How does a small helical protein grip a surface that mixes oil with charge? Our target, an archaeal peroxiredoxin, presents exposed aromatic and aliphatic side chains close to arginine, lysine and glutamate. A partner has to cover the greasy parts without stranding the charged ones. Every structure here is a model, and every effect on binding is predicted by computation rather than measured.

Here is the target: MLNVGDKAPDFTLMAYDRSMVTLSEHTGNRIILAFYPAAFTGVCTTEICTFSDSLTKLSESDTIIFGISADNVFANKIFAEQNNIKFPLLCDVERTAIKAYGVDIENFGAPGYVASQRSIFVIEEDGSIGYVWIAENPGIEPKYSEVFDYIKS

And here is the starting minibinder, our first working design: GINEMFEKVYEFMEKVLEGLANGELTDEDFREFMKEFKKLVKEQAKENGLDFKELYDFFMISFLYKADVILRNQ

Here is the predicted structure of the unmutated complex.
């Protein structure tokens, strides 16, 4: 289980535009990782749109955001297009980041289907974890005001 | 009925899933699939007296699972 103060596990994942994102290459910025269970579903749509609508606030505090799910590039690309999402969605098809962050959930809607539990991690400029929120179940939305208040502090 | 709904929706998925498996799926193919998929599920929810949002999430997760199986087995 990752705790506040731990080093954020590194990863390299393909974004929906097929570019590669390596977390450690963004050290020096505060980073929000928004893990979500599945593209196109109702709660995931609300979450990702909420963060996209808040990009101006994030930019003012030099904070970047990556969305992460086990969805393939086609799914995450069309998910972003349909909702006019303005930040990268990372395609963790191998579940490497999902497992490293300890947010994998099994049998998500089908036997053997491993998805990400909804969660928010804030990574500080030095690469350490400064904030952790993990949903009790996939239907629970993040505490958006809590995250934004944290970023502002 | 319900069995007919499952047949229609899963048959509709087959072309896109085959394209994914063969490496022939394009973004445009998938975009068109998503548009028609939403329309089909909405029609099936209405015909069967089911909640559209619940039915859509169910079939969407089923599709994503099927796509995941294909990609992990390549």
């Amino acid at each position: 289980m990752l705790n506040v103060g731990d080093k954020a596990p590194d990863f390299t994942l393909m974004a929906y535009d097929r570019s590669m994102v390596t977390l450690s290459e963004h050290t020096g910025n505060r980073i929000i990782l928004a893990f979500y269970p599945a593209a196109f579903t109702g709660v995931c749509t609300t979450e990702i749109c909420t963060f996209s609508d808040s990009l101006t606030k994030l930019s003012e505090s030099d904070t970047i955001i990556f969305g992460i799910s086990a969805d393939n590039v086609f799914a995450n690309k069309i998910f972003a297009e349909q909702n006019n999402i303005k930040f990268p969605l990372l395609c963790d098809v191998e579940r490497t980041a999902i497992k490293a962050y300890g947010v994998d959930i099994e049998n998500f809607g089908a036997p053997g289907y491993v998805a990400s539990q909804r969660s928010i991690f804030v990574i500080e400029e030095d690469g350490s974890i400064g904030y952790v929120w993990i949903a009790e179940n996939p239907g629970i939305e993040p505490k958006y005001s809590e995250v934004f208040d944290y970023i502002k502090s | 009925g319900i069995n007919e709904m499952f047949e229609k929706v899963y048959e509709f998925m087959e072309k896109v899933l085959e394209g994914l498996a063969n490496g022939e799926l394009t973004d445009e193919d998938f975009r068109e699939f998503m548009k028609e998929f939403k329309k089909l599920v909405k029609e099936q929810a209405k015909e069967n007296g089911l909640d559209f949002k619940e039915l859509y999430d169910f079939f969407m997760i089923s599709f994503l699972y099927k796509a995941d199986v294909i990609l992990r087995n390549q």

We mutate only the binder, comparing each mutant with the working design.

## Mutant 1: positions 30 and 71

We begin with Phe30→Leu and Leu71→Phe. In helix 2, Phe30 lies against the target's Phe40, Phe74, Ala75 and Ile78; in helix 3, Leu71 touches its Asn72. Predicted binding is essentially unchanged. Leu30 keeps only Phe74 and Ile78, while Phe71 adds Phe74, so loss and gain may cancel.

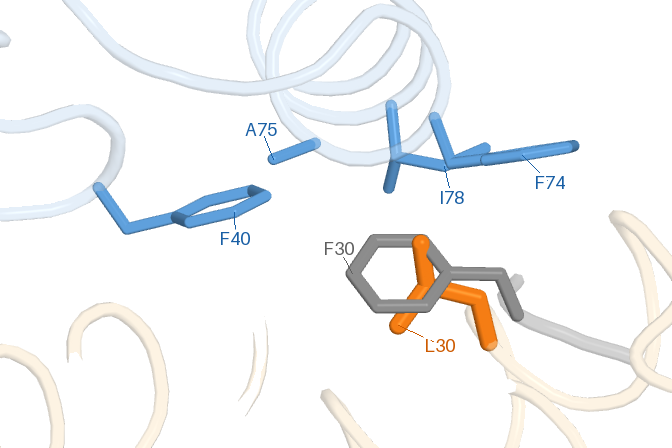
Phe30→Leu beside Phe40, Phe74, Ala75 and Ile78, with the old side chain gray, the new one orange and target residues blue. Here and below, any dashes link polar atoms that lie close in one sampled model; some don't hold up in repeat predictions, and the text doesn't count them.

## Mutant 2: positions 30 and 65

Now Phe30→Leu comes with Tyr65→Phe, which removes the hydroxyl from a helix 3 ring resting on the target's Ala110 and Tyr113. This mutant scores far below the working design, with no reliable binding arrangement. Perhaps position 65 needs a polar group, or Leu30 needs Phe71 to compensate.

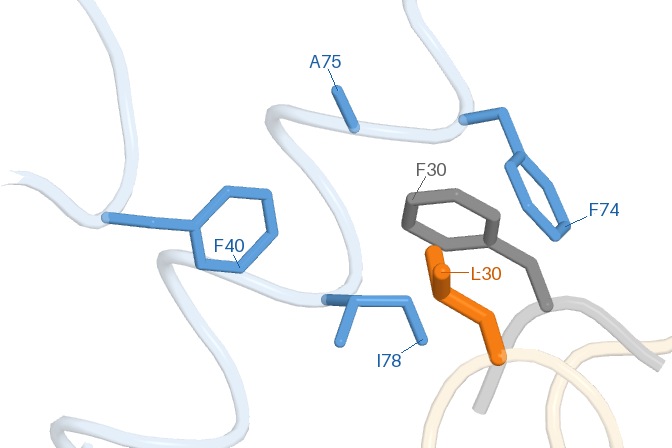
Phe30→Leu with the target's Phe40, Phe74, Ala75 and Ile78.

## Mutant 3: positions 56 and 68

Next are Tyr56→Phe and Asp68→Phe, both in helix 3. Tyr56 touches the target's Phe40, while Asp68 forms a salt bridge with Arg95 and leans on Tyr113. The pair is expected to reduce affinity sharply, and the binder's placement becomes uncertain. Losing the salt bridge is a plausible cause, though neither mutation is isolated.

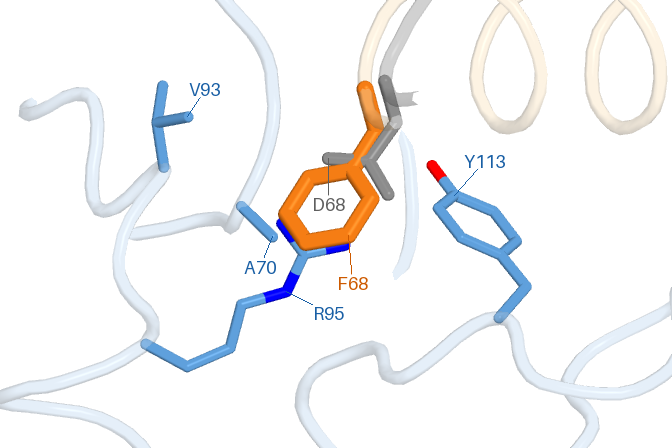
Asp68→Phe, laid onto the earlier design's pose, near the target's Ala70, Val93, Arg95 and Tyr113.

## Mutant 4: positions 38 and 65

Lys38→Glu reverses a helix 2 charge that has no lasting target contact, and Tyr65→His changes the ring against Ala110 and Tyr113. Predicted binding is improved, and this becomes the working design. His65 keeps both partners and Glu38 finds none, so the contacts leave the gain unexplained.

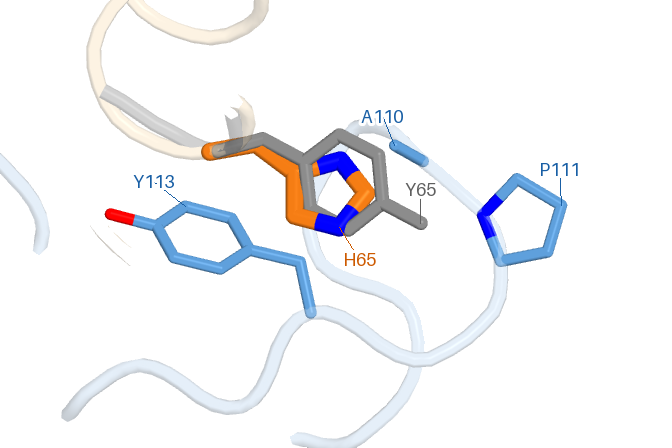
Tyr65→His beside the target's Ala110, Pro111 and Tyr113.

## Mutant 5: positions 34 and 60

Met34 in helix 2 and Met60 in helix 3 both touch the target's Phe40, and we try Met34→Phe with Met60→Phe. These are expected to hurt badly, and no dependable complex emerges. Rigid rings may crowd a space that flexible methionines can share.

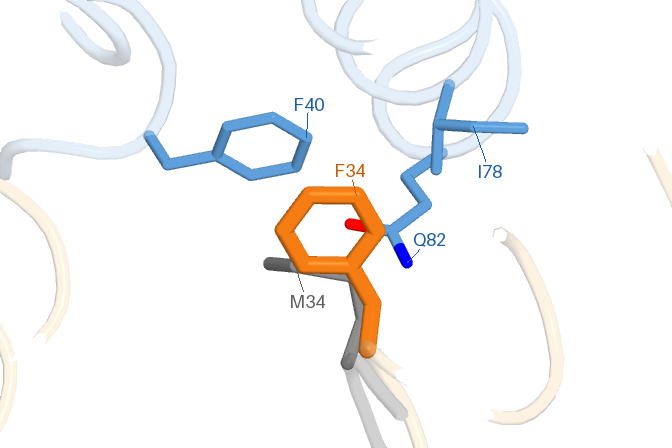
Met34→Phe near the target's Phe40, Ile78 and Gln82.

## Mutant 6: positions 14 and 36

Glu14→Val, in helix 1, and Glu36→Asp, in helix 2, replace residues with no stable hold on the target. The mutant scores about level with the working design. Neither replacement engages the target, which probably explains why.

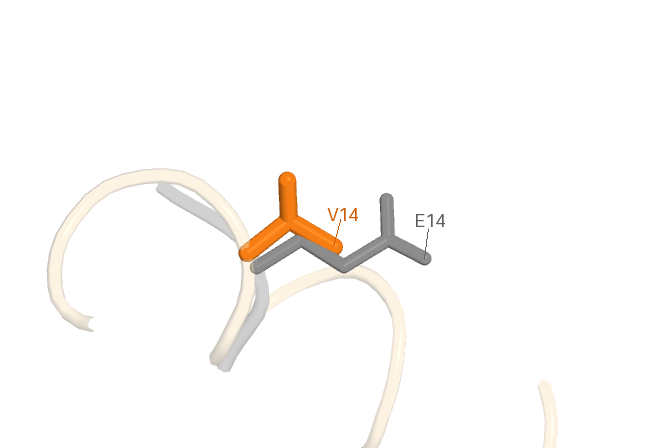
Glu14→Val, with no target residue close enough to draw.

## Mutant 7: position 56

Tyr56→Val removes a ring that now only grazes the target's Phe40. Predicted binding is reduced. Val56 loses even that touch, and as a β-branched residue it may also support helix 3 less well.

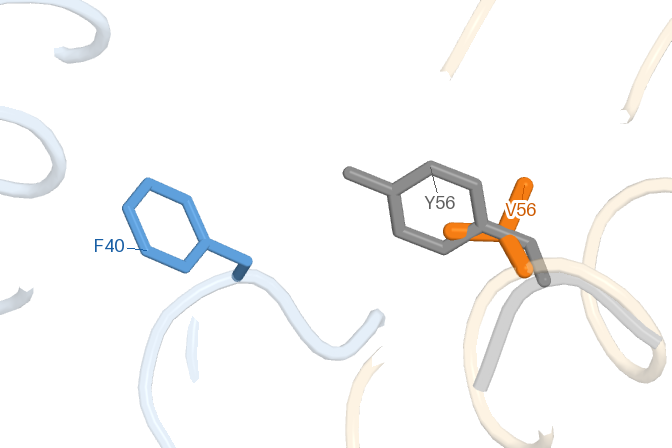
Tyr56→Val beside the target's Phe40.

## Mutant 8: position 36

Here Glu36→Asp stands alone, shortening a side chain outside the interface. It is expected to make no real difference. Asp36 keeps the charge and likewise stays clear of the target.

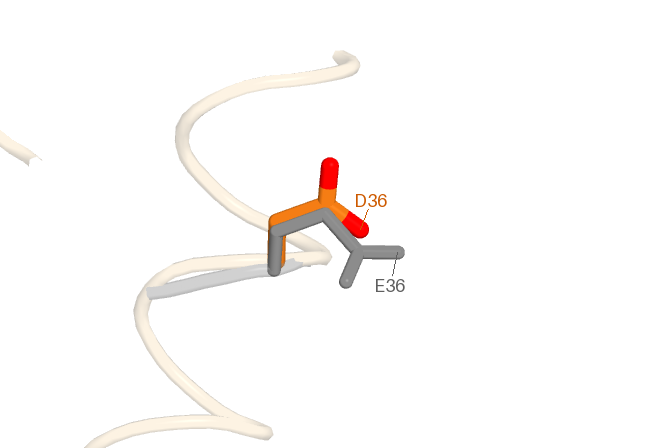
Glu36→Asp, with no target residue within drawing range.

## Mutant 9: positions 34 and 61

We combine Met34→Phe, next to the target's Phe40, with Ile61→Gln, where helix 3 meets Thr41, Phe108 and Tyr113. Predicted binding is greatly reduced, leaving no trustworthy pose. An amide may suit that largely nonpolar patch poorly, but Phe34 also appeared in mutant 5 and could be responsible.

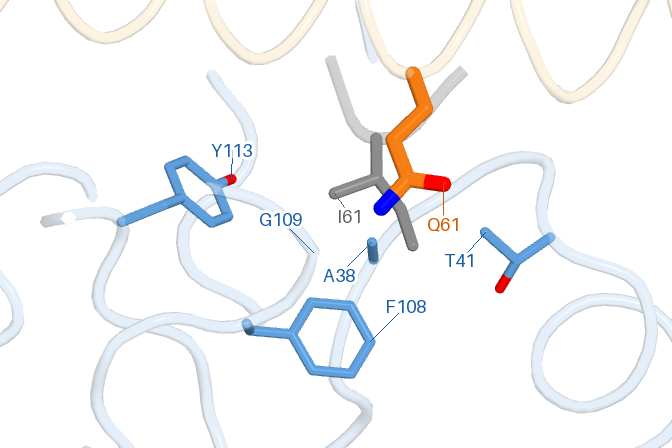
Ile61→Gln among the target's Ala38, Thr41, Phe108, Gly109 and Tyr113.

## Mutant 10: positions 27 and 60

Asp27→Tyr gives up helix 2's salt bridge to the target's Lys77, and Met60→Val shortens a side chain against Phe40. Together they are expected to enhance affinity greatly, and we carry both forward. Tyr27 lies against Phe74 and Lys77 and hydrogen-bonds to Arg18. Val60 still touches Phe40, and the binder's Met34 regains an earlier contact with Ile78. A ring with a polar tip seems suited to this mixed surface, although either mutation could supply the gain.

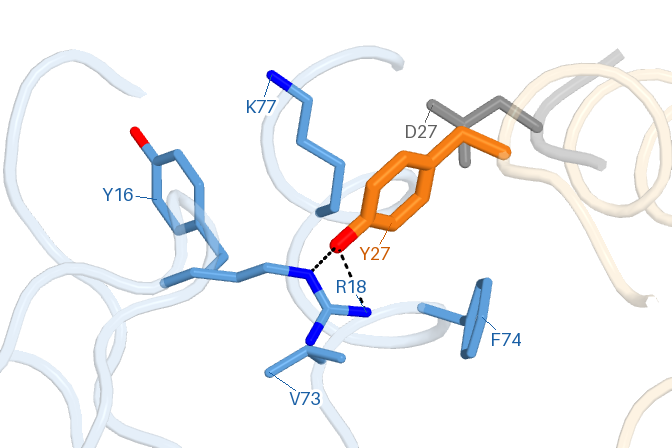
Asp27→Tyr among the target's Tyr16, Arg18, Val73, Phe74 and Lys77.

## Mutant 11: position 67

Ala67→Met lengthens a helix 3 residue that just brushes the target's Asn72. It scores above the working design and takes its place. Met67 lightly touches Phe74 as well, and the binder's Arg72 gains a salt bridge with Glu94. The longer chain may fill a gap, though such faint contacts explain little.

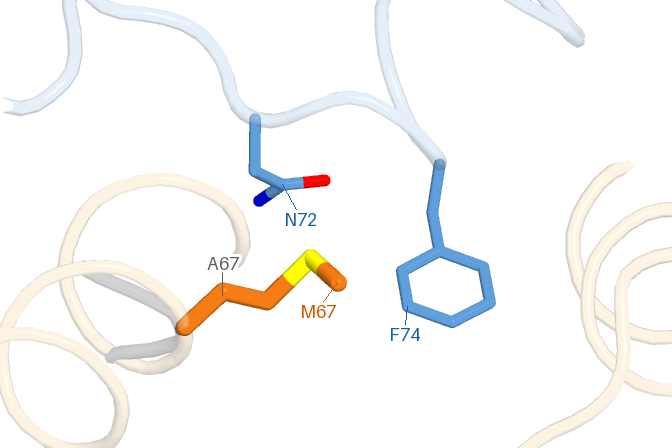
Ala67→Met near the target's Asn72 and Phe74.

## Mutant 12: position 72

The binder's Arg72, in helix 3, hydrogen-bonds to the target's Val93 backbone and pairs with Glu94, while sitting near the like-charged Arg95. Arg72→Tyr is expected to hurt. Tyrosine only skims Val93, so the lost polar interactions apparently outweigh any relief from repulsion.

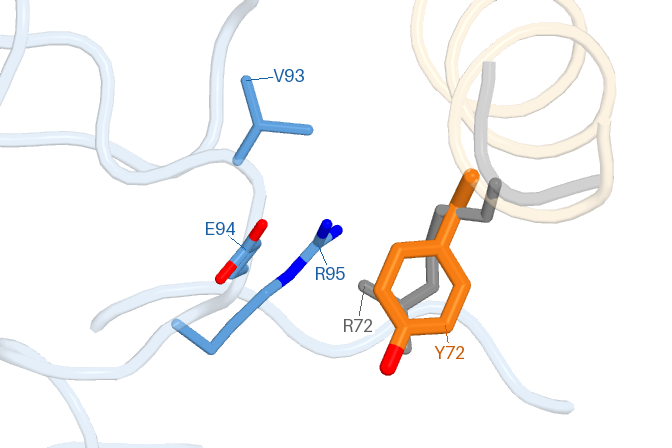
Arg72→Tyr beside the target's Val93, Glu94 and Arg95.

## Mutant 13: position 68

Asp68→Trp replaces the acid that pairs with the target's Arg95 and touches Tyr113. Predicted binding is much reduced. Tryptophan rests against Arg95 without offsetting its charge, and the binder's Arg72 loses Val93 and Glu94. Together with mutant 3, this suggests that a small acid suits the spot better than a ring.

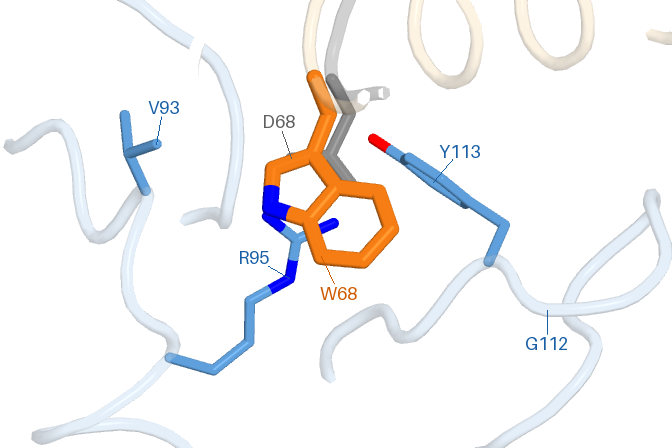
Asp68→Trp among the target's Val93, Arg95, Gly112 and Tyr113.

## Mutant 14: position 28

Glu28→Asp trims a helix 2 residue with no consistent target partner. Predicted binding is about the same. Asp28 finds no partner either. The bridge from the binder's Arg72 to Glu94 disappears, hinting that it is dispensable by itself.

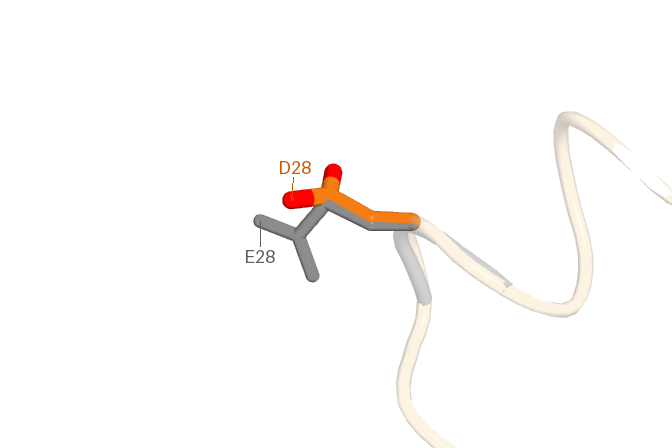
Glu28→Asp, with no target residue near enough to show.

## Mutant 15: positions 27 and 31

Tyr27→Phe alters the ring on the target's Phe74 and Lys77. Arg31→Ile replaces a helix 2 residue that lies along Ile78 and pairs with Glu81. The mutant scores far below the working design. Phe27 keeps its partners and adds Val73, and Ile31 keeps Ile78, but the salt bridge goes, as does Met34's contact with Ile78. Packing apparently cannot make up for the missing charge, the missing hydroxyl or both.

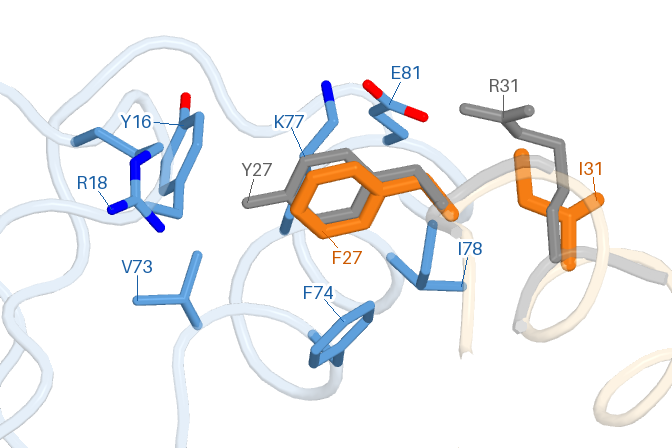
Tyr27→Phe and Arg31→Ile with the target's Tyr16, Arg18, Val73, Phe74, Lys77, Ile78 and Glu81.

## Mutant 16: positions 20 and 30

Now come Leu20→Ser, in helix 1, and Phe30→His. Both original residues touch the target's Phe74, and Phe30 also covers Ala75 and Ile78. A large reduction in affinity is expected. Ser20 loses contact, His30 keeps only Phe74, and the binder's Leu25 leaves that ring. Tyr27 gains Ile78 and Glu81, but this seems too little to replace the hydrophobic cover.

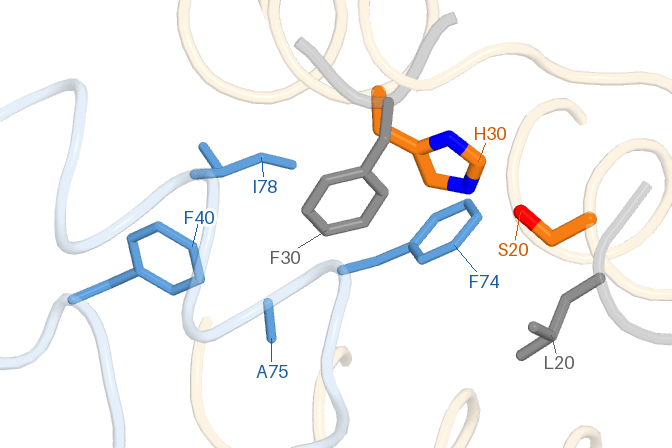
Phe30→His and Leu20→Ser with the target's Phe40, Phe74, Ala75 and Ile78.

## Mutant 17: positions 20 and 27

Leu20→Arg and Tyr27→Gln both change neighbors of the target's Phe74, with Tyr27 also touching Lys77. Predicted binding falls steeply, and the model gives no convincing placement. Again, polar replacements probably cover Phe74 poorly, though we cannot divide the cost between them.

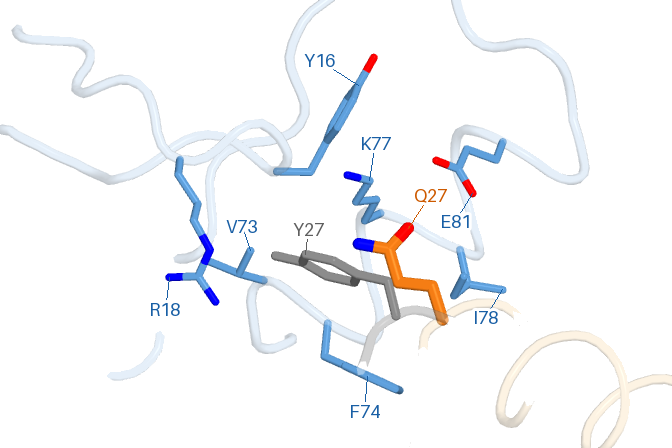
Tyr27→Gln near the target's Tyr16, Arg18, Val73, Phe74, Lys77, Ile78 and Glu81.

## Mutant 18: positions 71 and 72

Leu71→Asn changes the residue against the target's Asn72, and Arg72→Trp replaces the partner of Val93 and Glu94. The combination is expected to hurt severely. Asn71 hardly reaches its neighbor, and Trp72 rests on Val93 without the hydrogen bond or salt bridge. Both losses may contribute.

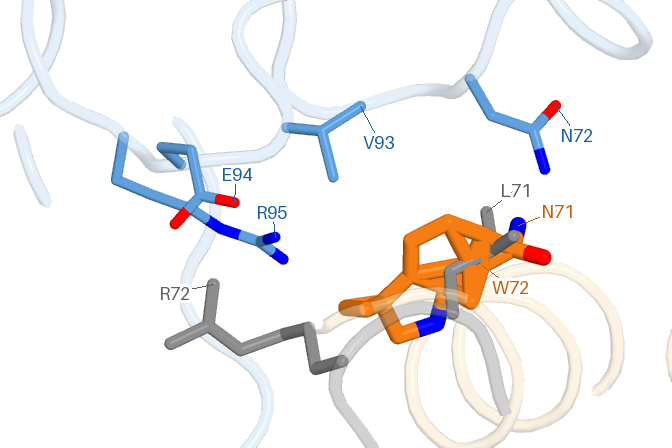
Arg72→Trp and Leu71→Asn beside the target's Asn72, Val93, Glu94 and Arg95.

## Mutant 19: positions 25 and 72

Leu25→Val shortens a loop residue on the target's Phe74, and Arg72→Lys keeps the positive charge beside Val93 and Glu94. This mutant scores below the working design. Val25 still touches Phe74, but Lys72 loses both polar interactions while remaining near Arg95. Arginine's reach and hydrogen-bonding geometry may matter beyond its charge, although Val25 could share the cost.

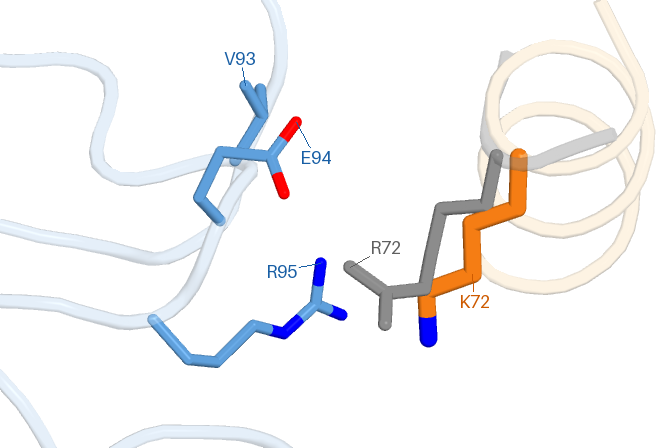
Arg72→Lys near the target's Val93, Glu94 and Arg95.

## What this target asks for

The best design overall is mutant 11, carrying Asp27→Tyr, Lys38→Glu, Met60→Val, Tyr65→His and Ala67→Met. Its modelled interface is confident, and its predicted binding is far better than the start's.

Its sequence is: GINEMFEKVYEFMEKVLEGLANGELTYEDFREFMKEFEKLVKEQAKENGLDFKELYDFFVISFLHKMDVILRNQ

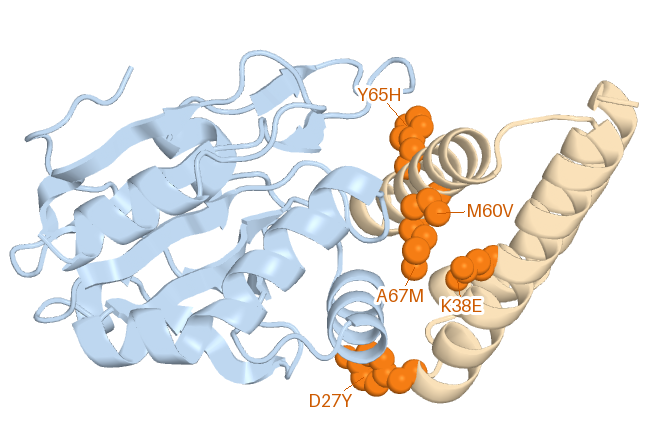
The final complex, with the target pale blue, the binder pale orange and side chains that differ from the start as orange spheres.

The predictions favor hydrophobic cover for the target's Phe74 and Ile78, supplied by the binder's Leu20, Leu25, Tyr27, Phe30 and Met34, with Met67 at the fringe. Against the target's Phe40, they favor nonaromatic side chains, Met34 and Val60, with Tyr56 retained nearby. The binder's Ile61 and His65 meet the loop bearing Tyr113, and Leu71 rests on the target's Asn72.

Around that packing, they favor specific polar partners: the binder's Arg31 for Glu81, Asp68 for Arg95, and Arg72 for the Val93 backbone and Glu94. They disfavor rings at binder positions 68 and 72 and, on the evidence of paired mutations only, added bulk against Phe40 or polar replacements around Phe74.